The target is SctB, a bacterial type III secretion component protein.

Target sequence: MQTLLNHLASRLGQKPFVSDRQGHYHLHIDNYNLFFRQQGTELVLSSPLSWRHNPKDPSGAELLKTLLQQVTRWGRHAPHALTLDESENLILEARLNLDSLDVQILEQMLTLHVDLLEQVMALLSETQSAPQWKQAIWQP

Starting minibinder sequence: SPEETRSSLVVMLAEIHAELVGQDGPPFRRILDELKRFLNSPALNDIEAIRREVAKLRAEVAEAKANE

This is the structural model for those sequences.
Amino acid sequence: MQTLLNHLASRLGQKPFVSDRQGHYHLHIDNYNLFFRQQGTELVLSSPLSWRHNPKDPSGAELLKTLLQQVTRWGRHAPHALTLDESENLILEARLNLDSLDVQILEQMLTLHVDLLEQVMALLSETQSAPQWKQAIWQP
Amino acid sequence: SPEETRSSLVVMLAEIHAELVGQDGPPFRRILDELKRFLNSPALNDIEAIRREVAKLRAEVAEAKANE
Repeated sequence: MQTLLNHLASRLGQKPFVSDRQGHYHLHIDNYNLFFRQQGTELVLSSPLSWRHNPKDPSGAELLKTLLQQVTRWGRHAPHALTLDESENLILEARLNLDSLDVQILEQMLTLHVDLLEQVMALLSETQSAPQWKQAIWQP
Repeated sequence: SPEETRSSLVVMLAEIHAELVGQDGPPFRRILDELKRFLNSPALNDIEAIRREVAKLRAEVAEAKANE
């Protein structure tokens, strides 16, 4: 995996990626954080979506429905899914087989991942940015 | 609470989707296609329809795994 990520960094004109204490590699592209890890024979590409699931919030269930619809509209060969981490944070994740992965395929999958991130983050921003209104009839 | 129930069912759909994306073989591909069709249908607005679909999809996944 490290050799593949070093080739990717070179093609992107970036410094070689450095793993953290958990063996995860970090990439910042545009305004998005991407994380790579190896899990068995797979490269796992993940991005936290800055949205924490709250089961008591009915608008959250509707948002998650919309996001799931968006993620599943990609073709059969799109390996992306929505998952929740241990703290209920929403994550966009893709799993790629390392045995068949070269740097050109990885770049194509990064482009797809960022494009889907942009779509998902736009939906999150629209839904969570409900107009701040203050009641004109506020009663002290 | 109804809000927690609705939320749990939608999370279960997302979990089923994530599991299916990681599976190979014709039975799993058929189940994934069924889920995608459900997600793009008006039935997604009906919480009882979601409940039935979750139960159905879980049973189908379990059967597909048992027959491997």

The structures and binding effects described here may be plausible, but all are computed, not measured.

## Mutant 1: Ser8

Glutamate in place of Ser8, in the binder's first helix, is predicted to be harmless. Neither side chain keeps up any contact with the target, which probably explains why the added charge makes little difference. The starting sequence remains the working design.

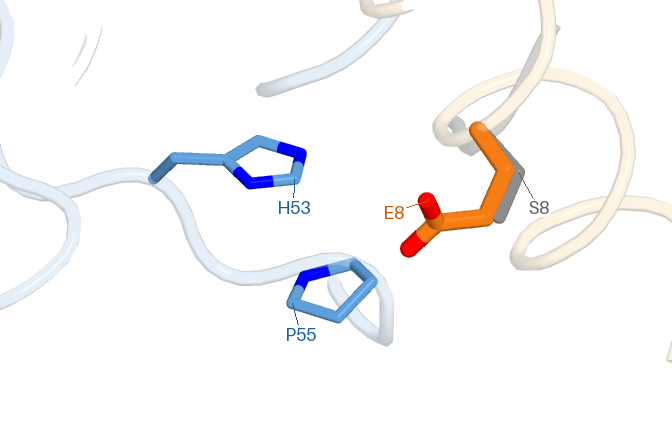
Glutamate (orange) in place of Ser8 (gray), with target residues His53 and Pro55 in blue. Here and below, any dashes link polar atoms that lie close in one sampled model; the description keeps to bonds found in a majority of the models.

## Mutant 2: His17

With tyrosine in place of His17, also in the first helix, the mutant outperforms the working design in silico. Histidine rests against the target's Leu68, Thr72 and Ala81, whereas tyrosine lies against Val71 and Ala81. The binder's Asn40 also gains a hydrogen bond to Thr72. The larger ring may suit this nonpolar patch better while leaving Thr72 free for a polar partner. Tyr17 is carried forward.

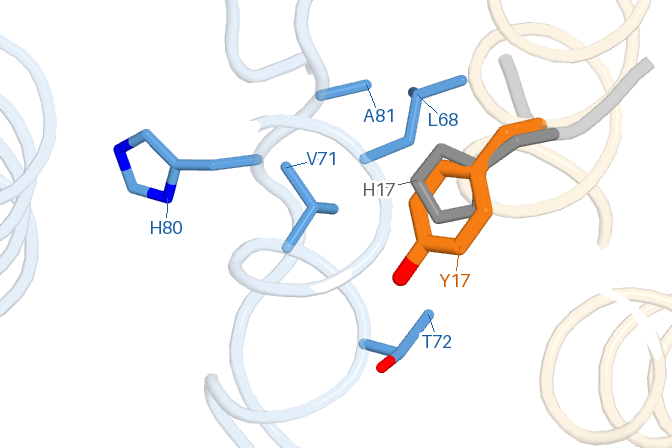
Tyrosine in place of His17, with the target's Leu68, Val71, Thr72, His80 and Ala81.

## Mutant 3: Ser8

Glutamate in place of Ser8, now alongside Tyr17, again makes no appreciable difference in silico. Position 8 still has no lasting partner on the target with either residue, and the working design keeps serine.

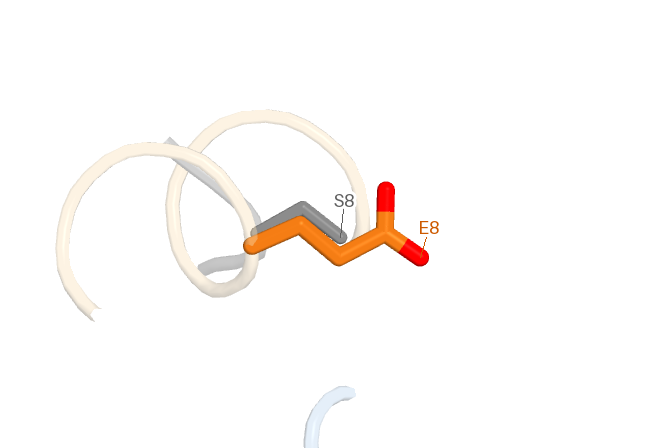
Glutamate in place of Ser8, with no target residue near enough to draw.

## Mutant 4: Leu39

Histidine in place of Leu39, in the binder's second helix, is predicted to be very harmful. Leucine nestles against the target's Leu68 and Thr72, and its backbone forms a hydrogen bond to Gln69. The mutant cannot be placed reliably on the target, so its contacts are unknown, but a flat, polar ring is plausibly a poor match for this surface. Leucine stays.

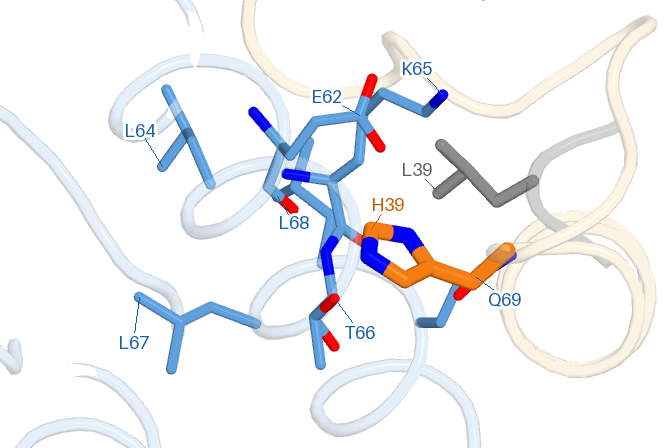
Histidine in place of Leu39, overlaid on the working design's pose, with target residues including Lys65, Leu68 and Gln69.

## Mutant 5: Leu39

The mutant with asparagine in place of Leu39 underperforms by a wide margin in silico. It too lacks a trustworthy bound model. Asparagine resembles leucine in outline but ends in a polar amide, which suggests that the contact with the target's Leu68 and Thr72 depends on hydrophobicity. The substitution is not kept.

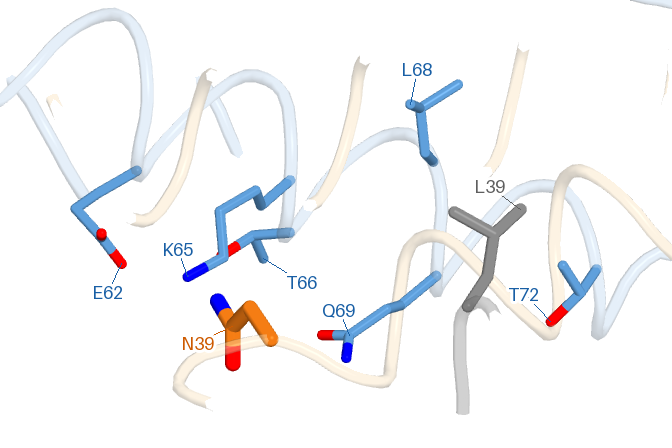
Asparagine in place of Leu39, overlaid on the working design's pose, with target residues including Leu68, Gln69 and Thr72.

## Mutant 6: Leu13

Lysine in place of Leu13, in the binder's first helix, is predicted to be strongly harmful. Leucine only grazes the target's Leu68, yet with lysine no dependable binding arrangement emerges. So slight a contact does not explain the loss. A charge here may disturb the binder's own helix packing or be costly to bury at the interface. Leu13 is retained.

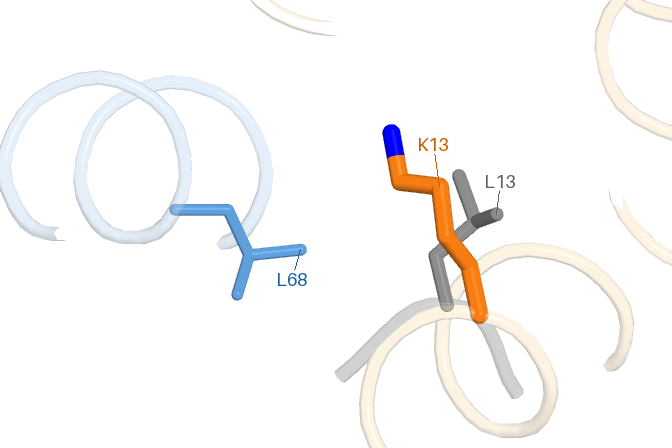
Lysine in place of Leu13, overlaid on the working design's pose, with the target's Leu68.

## Mutant 7: Glu4

Proline in place of Glu4, in the binder's N-terminal loop, is harmless according to the prediction. Glutamate touches the target's Pro55 and Lys56, while proline has no persistent contact. Nearby, the binder's Glu3 leaves target Pro58, and its Ser7 trades target Pro55 for Ala61. These loop contacts appear to contribute little. The working design keeps Glu4.

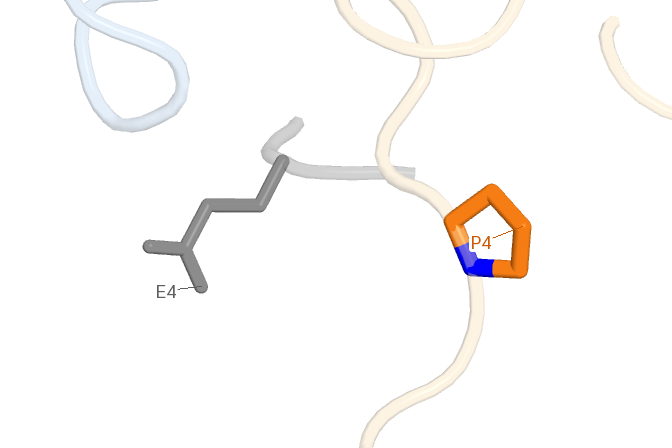
Proline in place of Glu4, with the working design overlaid on the mutant's pose and no target residue close enough to show.

## Mutant 8: Ala14

With valine in place of Ala14, in the first helix, the mutant runs level with the working design in silico. Both residues meet the target's Leu68, and the binder's Tyr17 exchanges its contact with target Ala81 for Leu68. There seems to be room for a slightly larger nonpolar group, but no reward for it, so alanine stays.

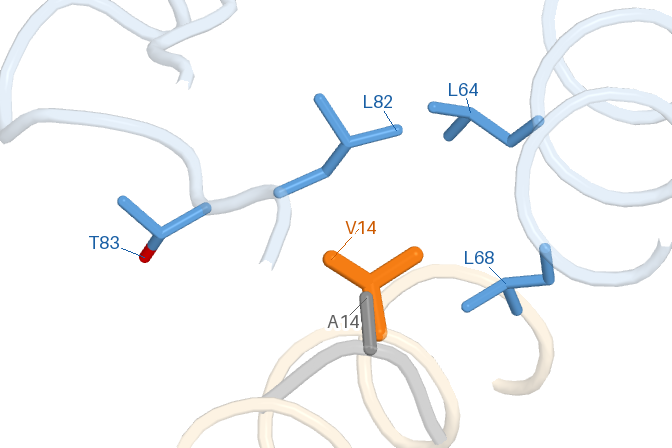
Valine in place of Ala14, with the target's Leu64, Leu68, Leu82 and Thr83.

## Mutant 9: Glu3

Leucine in place of Glu3, in the binder's N-terminal loop, is predicted to be harmless. Either side chain leans on the target's Pro58. A hydrophobic partner could suit a proline ring, but this contact is probably too peripheral to matter. The working design is unchanged.

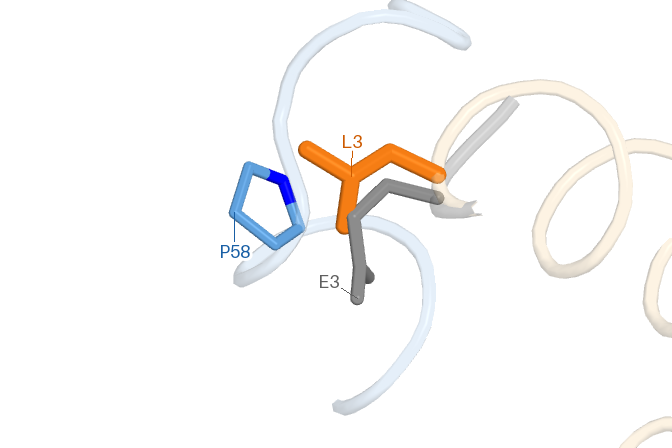
Leucine in place of Glu3, with the target's Pro58.

## Mutant 10: Ser7

Glutamine in place of Ser7, in the binder's first helix, underperforms in silico. Serine forms a hydrogen bond to the target's His53 and sits against Pro55. Glutamine keeps that bond, presses against His53, Gly60 and Ala61, and adds hydrogen bonds to the target backbone at Asn54, Asp57 and Ala61. The richer contacts do not account for the result; ordering a longer polar side chain and stripping it of water may cost more than they return. Serine stays.

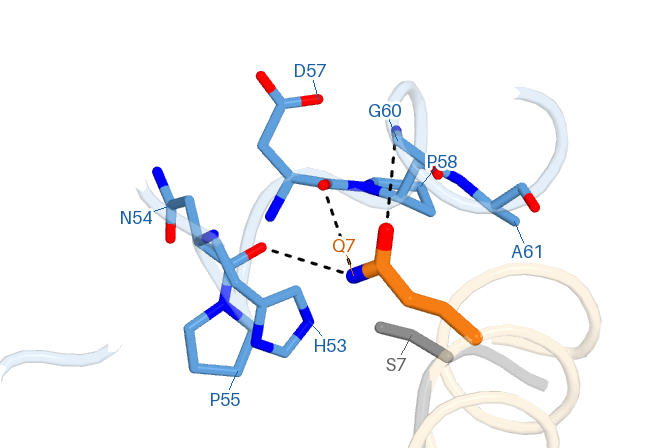
Glutamine in place of Ser7, with target residues including His53, Asn54, Pro55, Asp57 and Ala61.

## Mutant 11: Asn40

Threonine in place of Asn40, in the binder's second helix, is predicted to be very harmful. Asparagine's hydrogen bond to the target's Thr72 gives way to a glancing touch. Threonine can form hydrogen bonds too, but its hydroxyl lies closer to the backbone and may lack the reach. Asn40 is kept.

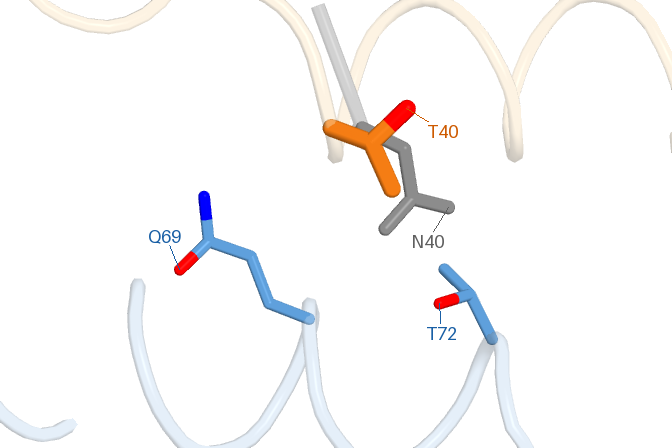
Threonine in place of Asn40, with the target's Gln69 and Thr72.

## Mutant 12: Lys36

With asparagine in place of Lys36, a turn earlier in the same helix, the mutant underperforms severely in silico. Both residues lie against the target's Thr72, so the contacts leave the drop unexplained. Lysine's long aliphatic stem, its charge or its greater preference for helices could each matter. The working design retains lysine.

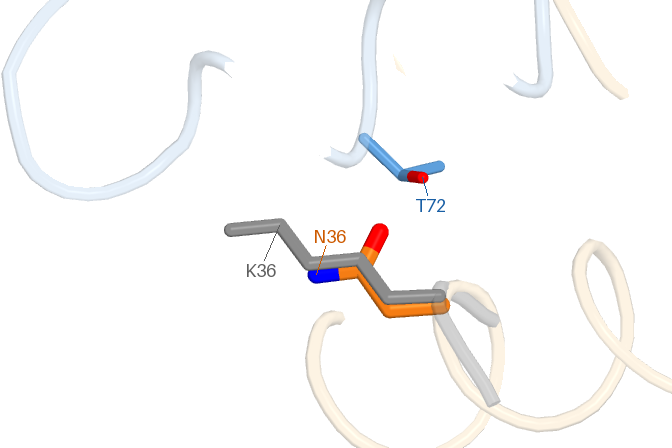
Asparagine in place of Lys36, with the target's Thr72.

## Mutant 13: Val21

Leucine in place of Val21, in the binder's first helix, is predicted to be highly harmful. Valine fits against Pro79 in a target loop, whereas leucine meets Ala81, which the binder's Tyr17 already contacts. Both side chains are hydrophobic, so shape is the likely issue: leucine gives up the proline and may crowd the tyrosine. Valine stays.

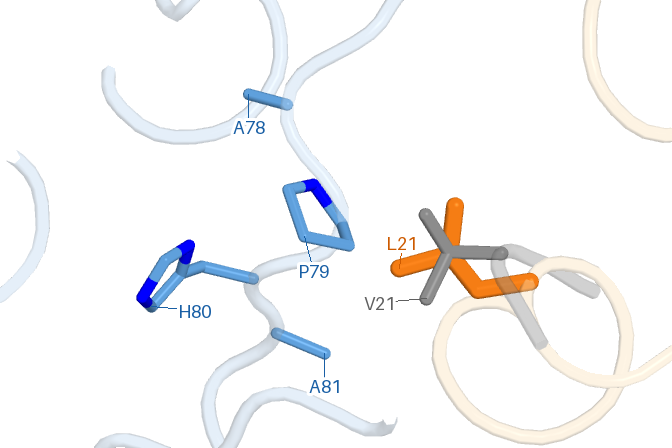
Leucine in place of Val21, with the target's Ala78, Pro79, His80 and Ala81.

## Mutant 14: Leu39

Isoleucine in place of Leu39 is predicted to be harmless. It preserves the contacts with the target's Leu68 and Thr72 and the backbone hydrogen bond to Gln69, and also rests against Gln69. The binder's Tyr17 gains contact with target Thr72 and a hydrogen bond to the Val71 backbone, while binder Ala14 loses touch with Leu68. An aliphatic side chain of equal size apparently does the same job. With no net gain, leucine remains.

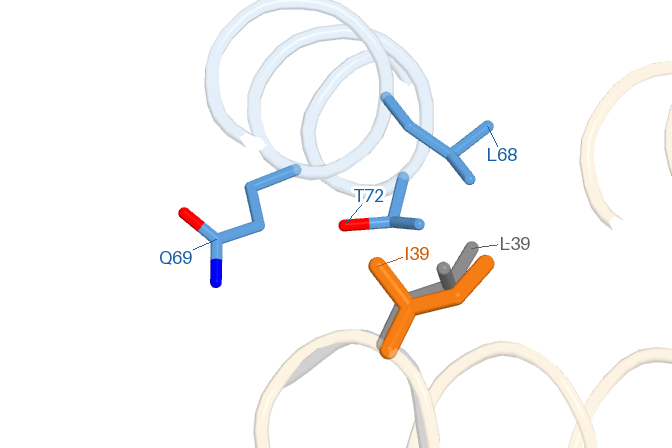
Isoleucine in place of Leu39, with the target's Leu68, Gln69 and Thr72.

## Mutant 15: Arg6

Glutamate in place of Arg6, early in the binder's first helix, outperforms the working design in silico. Arginine forms a salt bridge with the target's Glu62 but sits near the positive Lys65. Glutamate reverses this, pairing with Lys65 while lying near Glu62, and it also tucks against Ala61 and Lys65. Elsewhere, binder Ser7 moves from target Pro55 to Ala61, and binder Glu3 and Glu4 release target Pro58 and Lys56, respectively. Since either charge meets both attraction and repulsion, the benefit may come from a snugger fit with Lys65. Glu6 joins the working design.

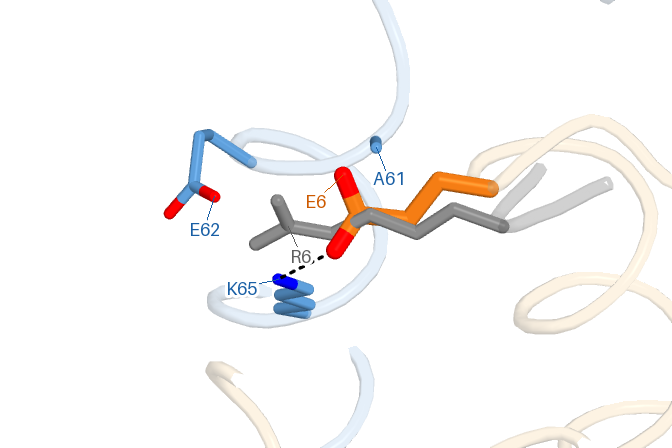
Glutamate in place of Arg6, with the target's Ala61, Glu62 and Lys65.

## Mutant 16: Leu39

Threonine in place of Leu39 is predicted to be very harmful. Leucine's contacts with the target's Leu68, Gln69 and Thr72 disappear, the binder shifts position, and its Asn40 loses the hydrogen bond to Thr72. Isoleucine is likewise branched at the beta carbon and is tolerated, so threonine's smaller size and polarity are the likelier causes. Leu39 stays.

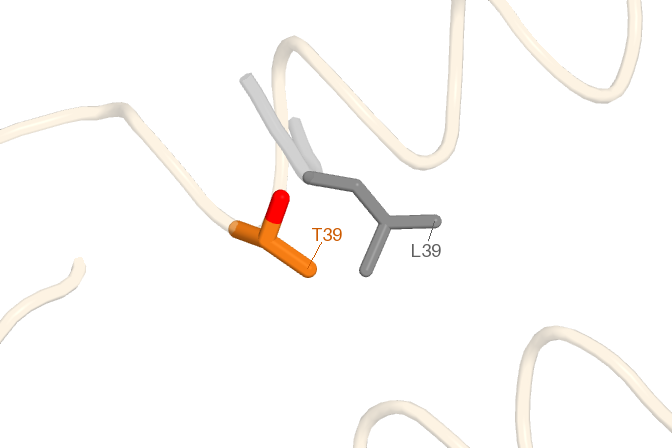
Threonine in place of Leu39, with the working design overlaid on the mutant's pose and no target residue within drawing range.

## The best design

The best design overall has tyrosine in place of His17 and glutamate in place of Arg6. It far outperforms the starting design in silico, and its interface is modelled with confidence.

Final sequence: SPEETESSLVVMLAEIYAELVGQDGPPFRRILDELKRFLNSPALNDIEAIRREVAKLRAEVAEAKANE

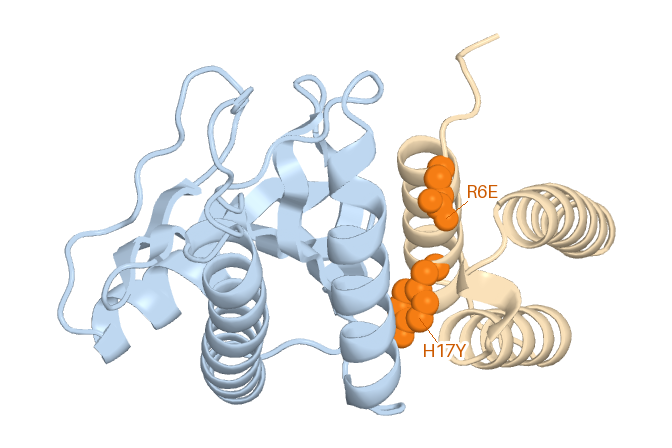
The whole final complex, with the target in pale blue, the binder in pale orange and the substituted Glu6 and Tyr17 side chains as orange spheres.

## What SctB wants from a binder

The predictions favor nonpolar coverage of the target's Leu64, Leu68, Val71, Pro79 and Ala81. On the binder, that means leucine or isoleucine at 39, tyrosine over histidine at 17, compact valine at 21, alanine or valine at 14, and leucine retained at 13. The binder's Val10, Val11 and Leu44 also line the modelled interface, though no mutant tests them.

Around this patch, the favored polar residues have a particular reach or charge: Glu6 for the target's Lys65, Ser7 for its His53, and Asn40 and Lys36 for its Thr72. Binder positions 3, 4 and 8 are indifferent to the substitutions tried.

The predictions argue against polar residues at 39, lysine at 13, and shorter replacements such as asparagine at 36 or threonine at 40. They also disfavor lengthening position 7 to glutamine or position 21 to leucine, even though the longer side chains find new contacts.